Replacements in a minibinder against NadR

The target is the transcription repressor NadR from Bacillota.

Target sequence: MPDNNKRRLEIQNILLTAQTPVTASALAQKFKVSRQTIVGDIALLRAAGEAIVPSPRGYKYFQDGQQVIKLVCRHFPDQAADEMMRIVNNGGIVKDVEVEHPLYGIIRGELNISTASDIRSFVKKMKQDDSHLLSELTNGIHTHTVMTTNQEQMTKIRQDLAAGGYLYQ

Starting binder: DEFLRNMRRAHGIIRRALRSGDISPFRYRNIREALEEMLREYREVVENGEEFDEDSIAFFGELEELRQELERIEERAAQ

Predicted starting complex, target first:
Amino acid sequence: MPDNNKRRLEIQNILLTAQTPVTASALAQKFKVSRQTIVGDIALLRAAGEAIVPSPRGYKYFQDGQQVIKLVCRHFPDQAADEMMRIVNNGGIVKDVEVEHPLYGIIRGELNISTASDIRSFVKKMKQDDSHLLSELTNGIHTHTVMTTNQEQMTKIRQDLAAGGYLYQ
Amino acid sequence: DEFLRNMRRAHGIIRRALRSGDISPFRYRNIREALEEMLREYREVVENGEEFDEDSIAFFGELEELRQELERIEERAAQ
């Protein structure tokens, strides 16, 4: 049976990339769990702030002009602040960080960084706790879910990250 | 028993969000709808004959109280 956190991350990825809404029954069949388990997973994601909404044909992310994408990035440990700054300075929100660990599978950390102040607080807390970035577990390769209010902002974010050498292909 | 564990986690997250007091109207609605969905699933499971211990029954009562609290918050914001 898939791990609980891993299943929820995969559900999020499915809904973020799906062209059409996805039913609880379809997810239950895919992950071989009960429909109730999927409803609980969706409730947990929604409670955590994910913009997942029901529709007549299943669950989907809310779409009112906002752009939500996953960006695969790479940076060395001391470049995390610059990478995030290139996202927030262009109007983006860094929702999370996700890494694929060779032994433990997918590990996700919630960030919700939307301002330079948020970035400074993140860096300060990391130094105070002598903590390490999740991306250090994967040679700097990680995925961010990035949200913007329009396509122009997303285009600028991709361009800025590429100019800084942070986008991984 | 992932169903109940997920619901307890969601409840904790929602309570923390409400204590912050800085929640958009969209997030209030999204949270309320998630609570309604969880309560609907609970009622369906009970109607199909599954029994829950006293602690779980009390927890679902707490979820209903929270749903009502969110409804009252939305009504005040609509003034």
């Amino acid at each position: 049976m898939p791990d609980n956190n891993k299943r929820r991350l995969e559900i999020q990825n499915i809904l973020l990339t799906a062209q059409t809404p996805v039913t609880a029954s379809a997810l239950a069949q895919k992950f071989k769990v009960s429909r109730q388990t999927i409803v609980g997973d969706i409730a947990l994601l929604r409670a955590a702030g994910e913009a997942i909404v029901p529709s007549p044909r299943g669950y989907k992310y809310f779409q009112d002009g906002q752009q939500v994408i996953k960006l695969v990035c790479r940076h060395f440990p001391d470049q995390a602040a610059d990478e995030m700054m290139r996202i927030v300075n262009n109007g983006g929100i860094v929702k999370d960080v996700e890494v694929e660990h060779p032994l433990y599978g997918i590990i996700r950390g919630e960030l919700n960084i939307s301002t330079a102040s948020d970035i400074r607080s993140f860096v300060k807390k990391m130094k105070q706790d002598d903590s390490h970035l999740l991306s250090e577990l994967t040679n700097g390769i990680h995925t961010h879910t990035v949200m913007t209010t329009n396509q122009e902002q997303m285009t600028k974010i991709r361009q800025d990250l590429a100019a800084g050498g942070y986008l991984y292909q | 028993d992932e169903f109940l564990r997920n619901m307890r986690r969601a409840h904790g997250i929602i309570r923390r969000a409400l204590r912050s007091g800085d929640i958009s109207p969209f997030r209030y609605r999204n949270i309320r709808e998630a609570l309604e969905e969880m309560l609907r699933e609970y009622r369906e499971v009970v109607e199909n004959g599954e029994e829950f211990d006293e602690d779980s029954i009390a927890f679902f009562g707490e979820l209903e109280e929270l749903r009502q609290e969110l409804e009252r918050i939305e009504e005040r914001a609509a003034q």

All structures and outcomes here are computed predictions, untested by experiment.

The first template is the starting binder, which has no reliable placement on the target, so its Glu2 (helix 1) and Asn30 (helix 2) have no assignable contacts. True or false: E2Q+N30Y is predicted to cost the binder some binding? True, and the template stays. The mutant also lacks a dependable pose, so contacts cannot explain the loss.

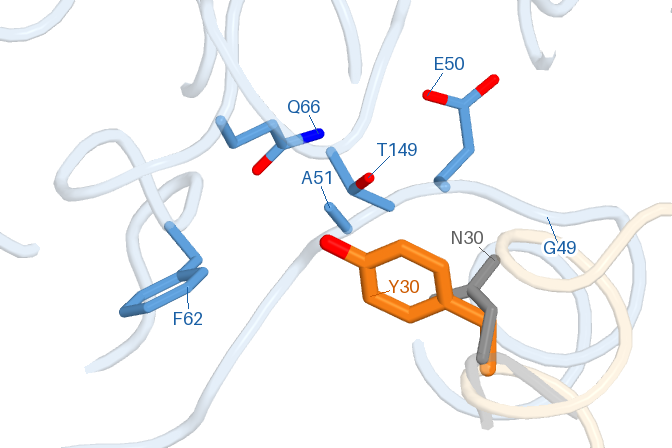
N30Y in the mutant's pose near target Glu50, Ala51 and Phe62, with the old side chain gray, the new one orange and target residues blue. These views use one predicted model apiece and draw its polar contacts as dashes; only those that persist from model to model count as bonds in the text.

The binder's Asn6, in helix 1, likewise has no defined partner. Will the target be bound less tightly after N6Y? Yes, predicted binding weakens. An aromatic ring here leaves the placement unresolved, and the replacement is dropped.

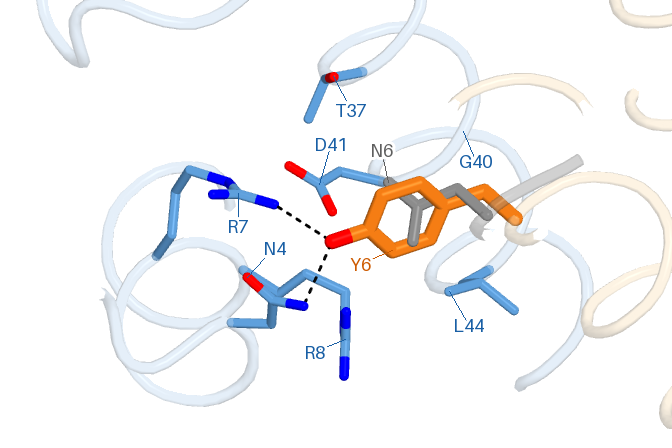
N6Y with target Thr37, Gly40, Asp41 and Leu44.

N6L+R67K changes the same asparagine and Arg67, in helix 3 of the still unplaced binder. In which direction, if any, does predicted binding move? Upward, and this mutant becomes the template. The binder now has a defined pose, with Leu6 against target Thr37, Gly40 and Asp41, while Lys67 makes no lasting contact. Leucine plausibly fills the space over the target's glycine, though neither replacement is tested alone.

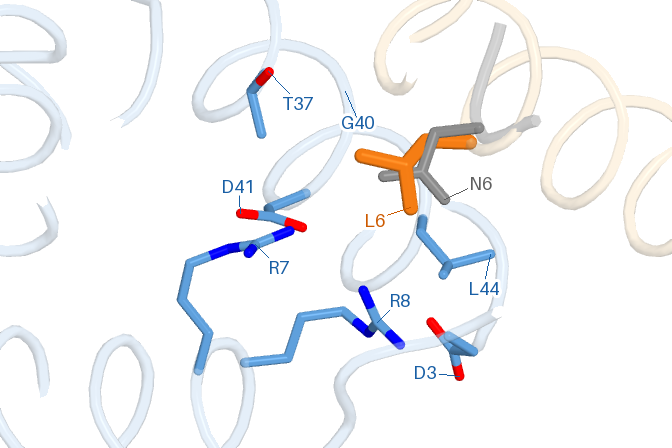
N6L with target Thr37, Gly40 and Asp41.

Binder loop residues Asp22 and Ser24 have no consistent target partners. Is my colleague right to expect poorer binding from D22F+S24N? Yes, computed binding falls, and the template stands. The pose becomes uncertain. No lost contact accounts for this, though the loop's shape may be disturbed.

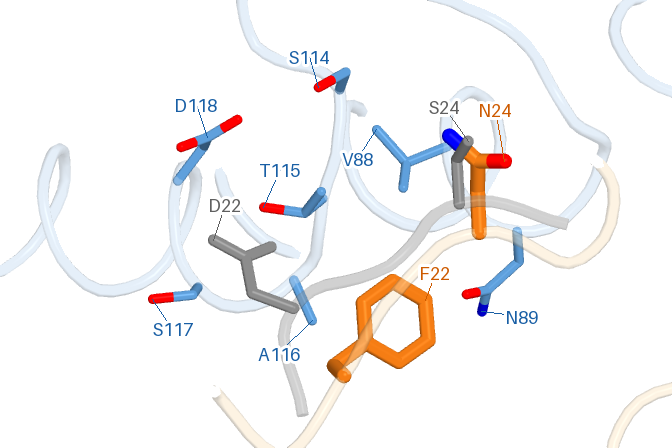
D22F+S24N overlaid on the template's pose, with target Asn89, Ser114 and Asp118.

Glu33, in binder helix 2, forms a salt bridge with target Arg46. True or false: E33S would give up some binding? False; it gains predicted binding and is carried forward. Ser33 hydrogen-bonds to the same arginine. A short polar side chain may fit this spot better than a long charged one.

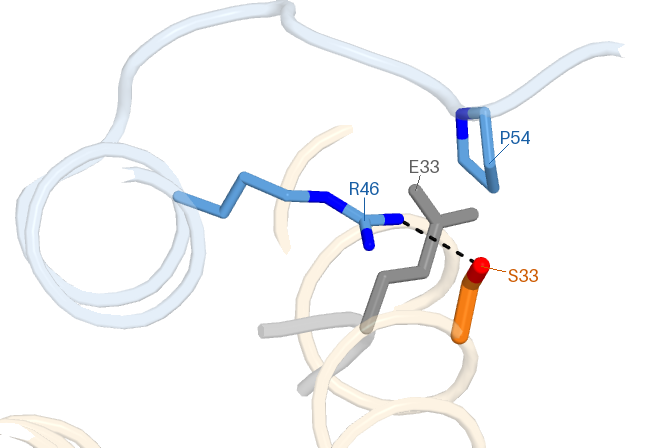
E33S with target Arg46 and Pro54.

The binder's Glu2 pairs with target Arg7 and rests against Thr37, while its Glu44, in helix 2, pairs with target Arg35. Will the target be held less tightly after E2Q+E44D? Yes, far less tightly in the prediction, so the template remains. No reliable pose survives. Glutamine removes a charge and aspartate shortens a reach, so either salt bridge, or both, could be suffering.

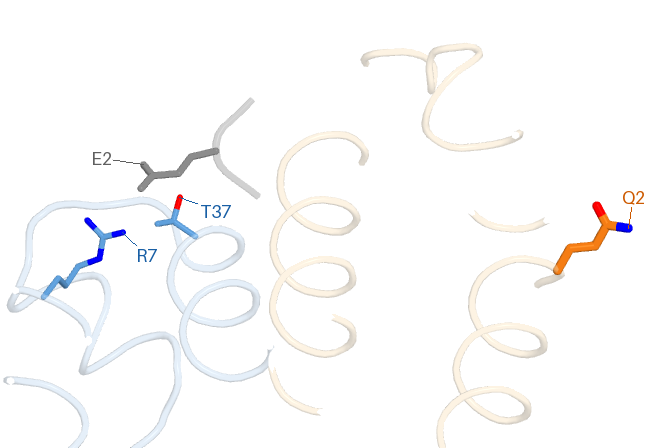
E2Q overlaid on the template's pose, with target Arg7 and Thr37.

E2S+A34R replaces that same Glu2 along with Ala34, a helix 2 residue lying against target Arg46. Which way does modelled binding go? It stays about level, and the template is kept. The binder sits differently: Ser2 has no stable partner, while Arg34 lies against target Val53 and Phe62 and hydrogen-bonds to the backbone of Pro54. These new contacts may offset the lost salt bridge.

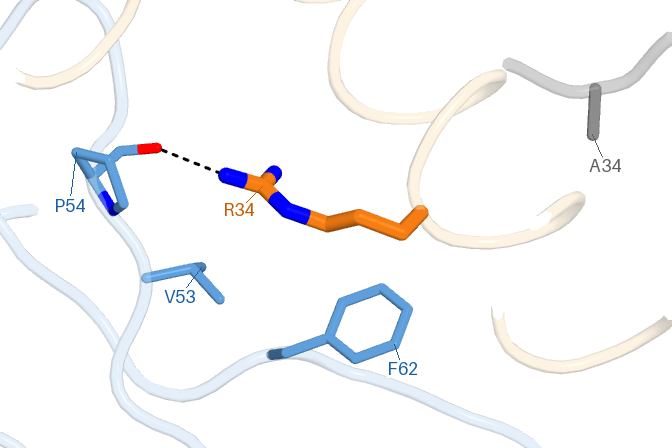
A34R in the mutant's pose, with target Val53, Pro54 and Phe62.

In the template, Leu6 covers target Thr37, Gly40 and Asp41, and Ala34 meets target Arg46. My colleague thinks L6F+A34M binds more poorly; does the prediction agree? It does, by a wide margin, and both replacements are discarded. The mutant cannot be placed with confidence. Both side chains grow, so crowding at either site is a reasonable guess.

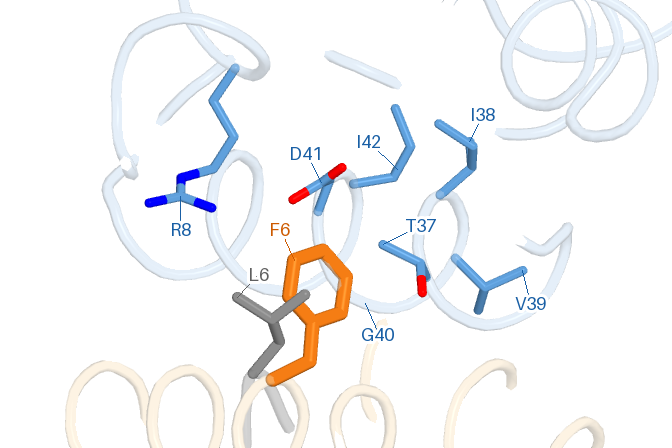
L6F overlaid on the template's pose, with target Thr37, Gly40 and Asp41.

The binder's Glu41, in helix 2, forms a salt bridge with target Arg35, hydrogen-bonds to Gln36, and leans on Gln36 and Val39. True or false: changing it together with Leu6, in L6V+E41R, would cost binding? True, the predicted loss is large, and the template is unchanged. The pose is no longer dependable. Valine may fall short of leucine's patch and suits helices less well, while arginine may repel target Arg35.

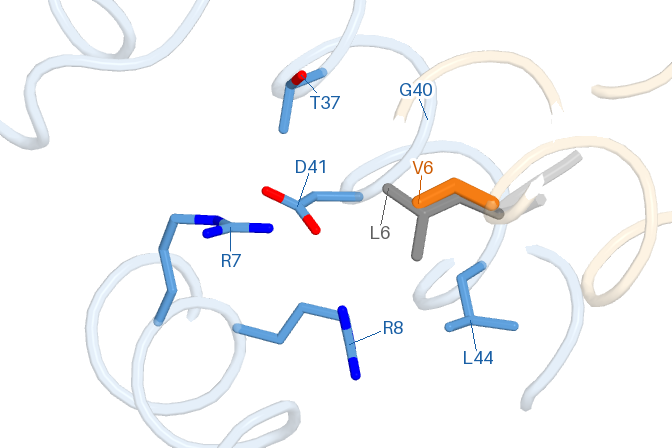
L6V overlaid on the template's pose, with target Thr37, Gly40 and Asp41.

Arg9, in binder helix 1, touches target Leu44 and sits near the like charge of target Arg8. Binder Glu41 still engages target Arg35, Gln36 and Val39. Will the target be bound less tightly after R9Q+E41A? No, it is predicted to be bound more tightly, making this the template. Gln9 keeps the Leu44 contact, and Ala41 keeps only Val39. The pose shifts, bringing binder Glu37 onto target Pro54 and binder Val45 onto target Gln36. Relief of repulsion, a better seat for helix 2, or both may outweigh the lost polar contacts.

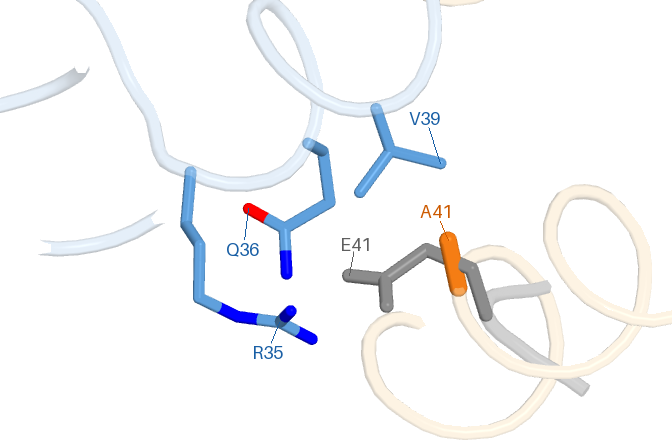
E41A with target Arg35, Gln36 and Val39.

Binder Glu37, in helix 2, pairs with target Arg46, lies against Pro54 and Tyr59, and hydrogen-bonds to that tyrosine. Binder Glu2 still pairs with target Arg7. What is the direction of any change with E2R+E37K? Steeply downward in predicted binding, so the template holds. The binder loses its defined placement. Both replacements put a positive charge opposite a target arginine, probably turning attraction into repulsion, though their effects cannot be separated.

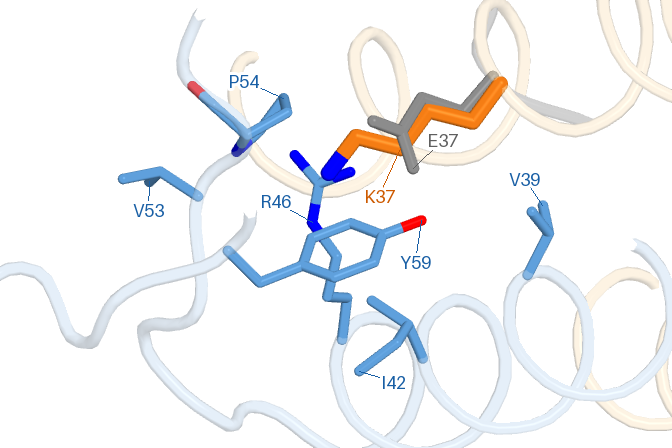
E37K overlaid on the template's pose, with target Arg46, Pro54 and Tyr59.

Neither Asp1, at the binder's tip, nor Ile31, in helix 2, keeps contact with the target. Is it true, as my colleague suspects, that D1S+I31F binds more poorly? No, it is predicted to bind more strongly and becomes the template. Ser1 remains unengaged, but Phe31 reaches target Ala47. The added nonpolar packing is the likelier cause, although no mutant isolates it.

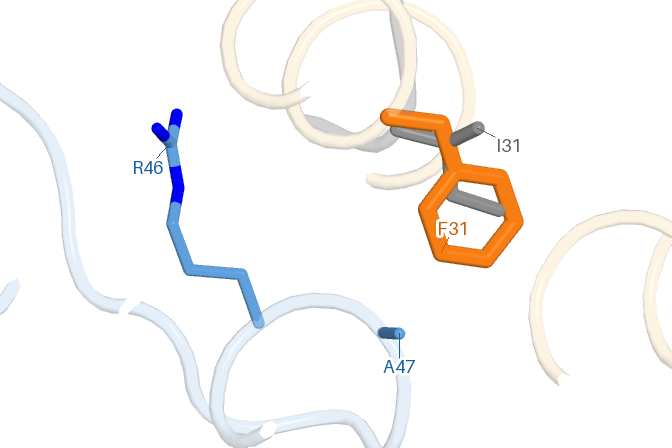
I31F with target Arg46 and Ala47.

Phe3, in binder helix 1, rests on target Gln36, and binder Ala41 on target Val39. True or false: F3L+A41S would sacrifice some binding? True; computed binding drops sharply, and the mutant is set aside. Its pose is uncertain. Leucine lacks the ring's broad face, and serine brings a hydroxyl to a nonpolar contact, so either could loosen the packing.

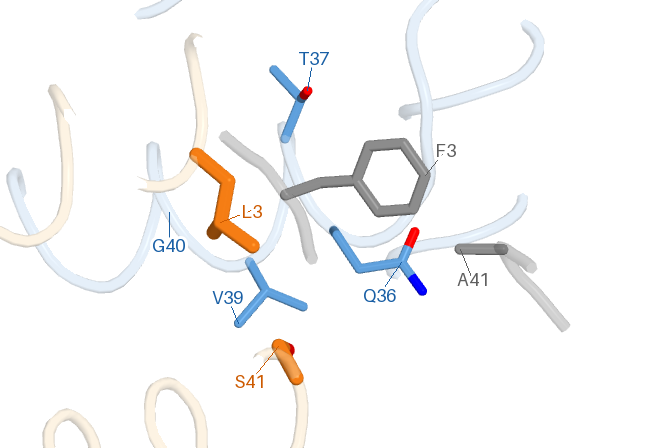
F3L+A41S with target Gln36, Thr37, Val39 and Gly40.

The binder's Val45, in helix 2, touches target Gln36, while its loop residue Gly49 has no regular partner. Will the grip on the target weaken after V45I+G49A? Yes, greatly, according to the prediction, and the template is retained. Ile45 still touches Gln36 and Ala49 stays unengaged, so the contacts do not explain the loss. Extra bulk or a loop that needs glycine's flexibility might.

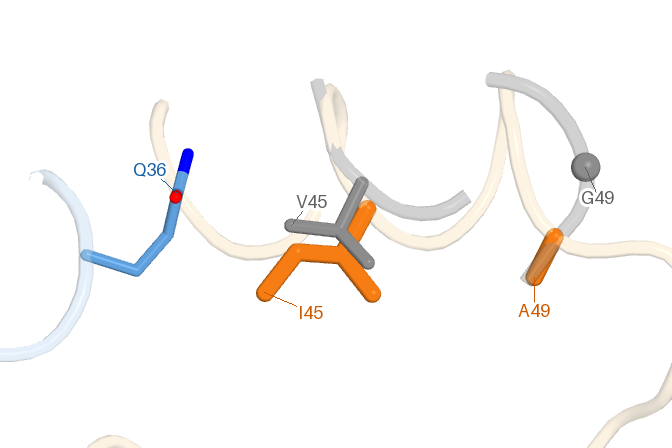
V45I+G49A in the mutant's pose, with target Gln36.

Asp53 lies in a binder loop without a persistent target contact. Which way, if at all, does D53N move binding? Downward: predicted binding deteriorates, and the replacement is not kept. Asn53 finds no partner either, so any effect of removing the charge is presumably indirect.

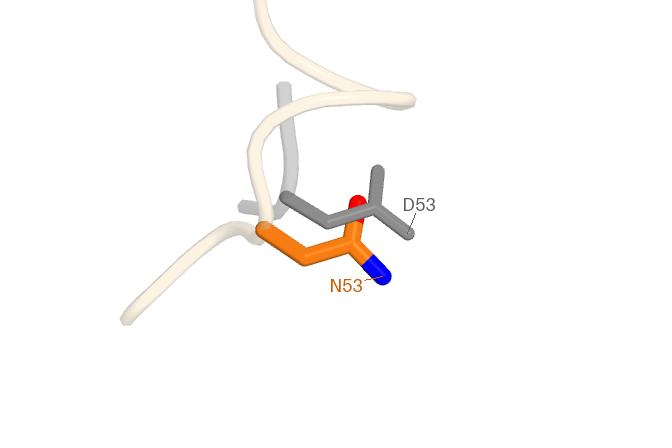
D53N, with no target residue close enough to draw.

The best design overall carries D1S+N6L+R9Q+I31F+E33S+E41A+R67K. It has a confidently modelled interface and is predicted to bind far better than the starting binder.

Final binder: SEFLRLMRQAHGIIRRALRSGDISPFRYRNFRSALEEMLRAYREVVENGEEFDEDSIAFFGELEELKQELERIEERAAQ

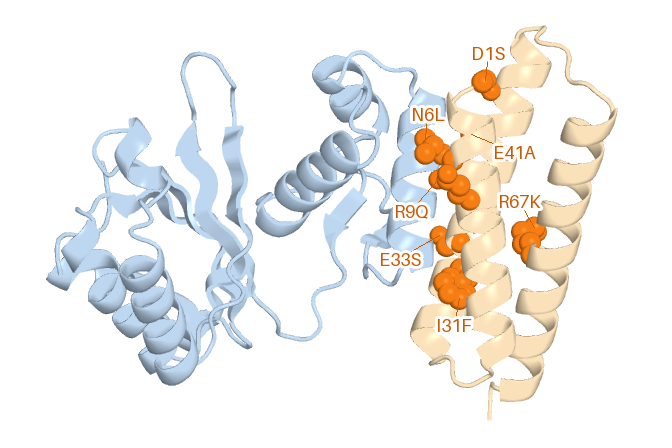
The final complex, with the target pale blue, the binder pale orange and side chains that differ from the start as orange spheres.

The predictions favor a binder whose first two helices lay nonpolar side chains along the target helix running from Arg35 to Ala48. Leucine is the best residue tried at binder position 6, over target Gly40 and Asp41. Binder Phe3 and Val45 meet target Gln36, and a small Ala41 meets target Val39. Binder Ala10 and Met38 cover target Ala43, while Ile13, Ile14 and Phe31 gather around target Ala47. Beyond that helix, binder Phe26 lies on target Ala51, Val53 and Phe62.

Around this packing, the favored design answers the target's arginines with acidic or neutral polar groups: Glu2 for Arg7, Glu44 for Arg35, and Asn30, Ser33 and Glu37 for Arg46. Salt bridges are not all needed, since predicted binding improves in mutants that give up those at binder positions 33 and 41.

The predictions disfavor positive charges at binder positions 2, 9, 37 and 41, an aromatic residue or valine at position 6, and the loop replacements tried, even though those residues make no stable target contact. Most of these warnings come from paired replacements, so they apply more firmly to the pairs than to any single residue.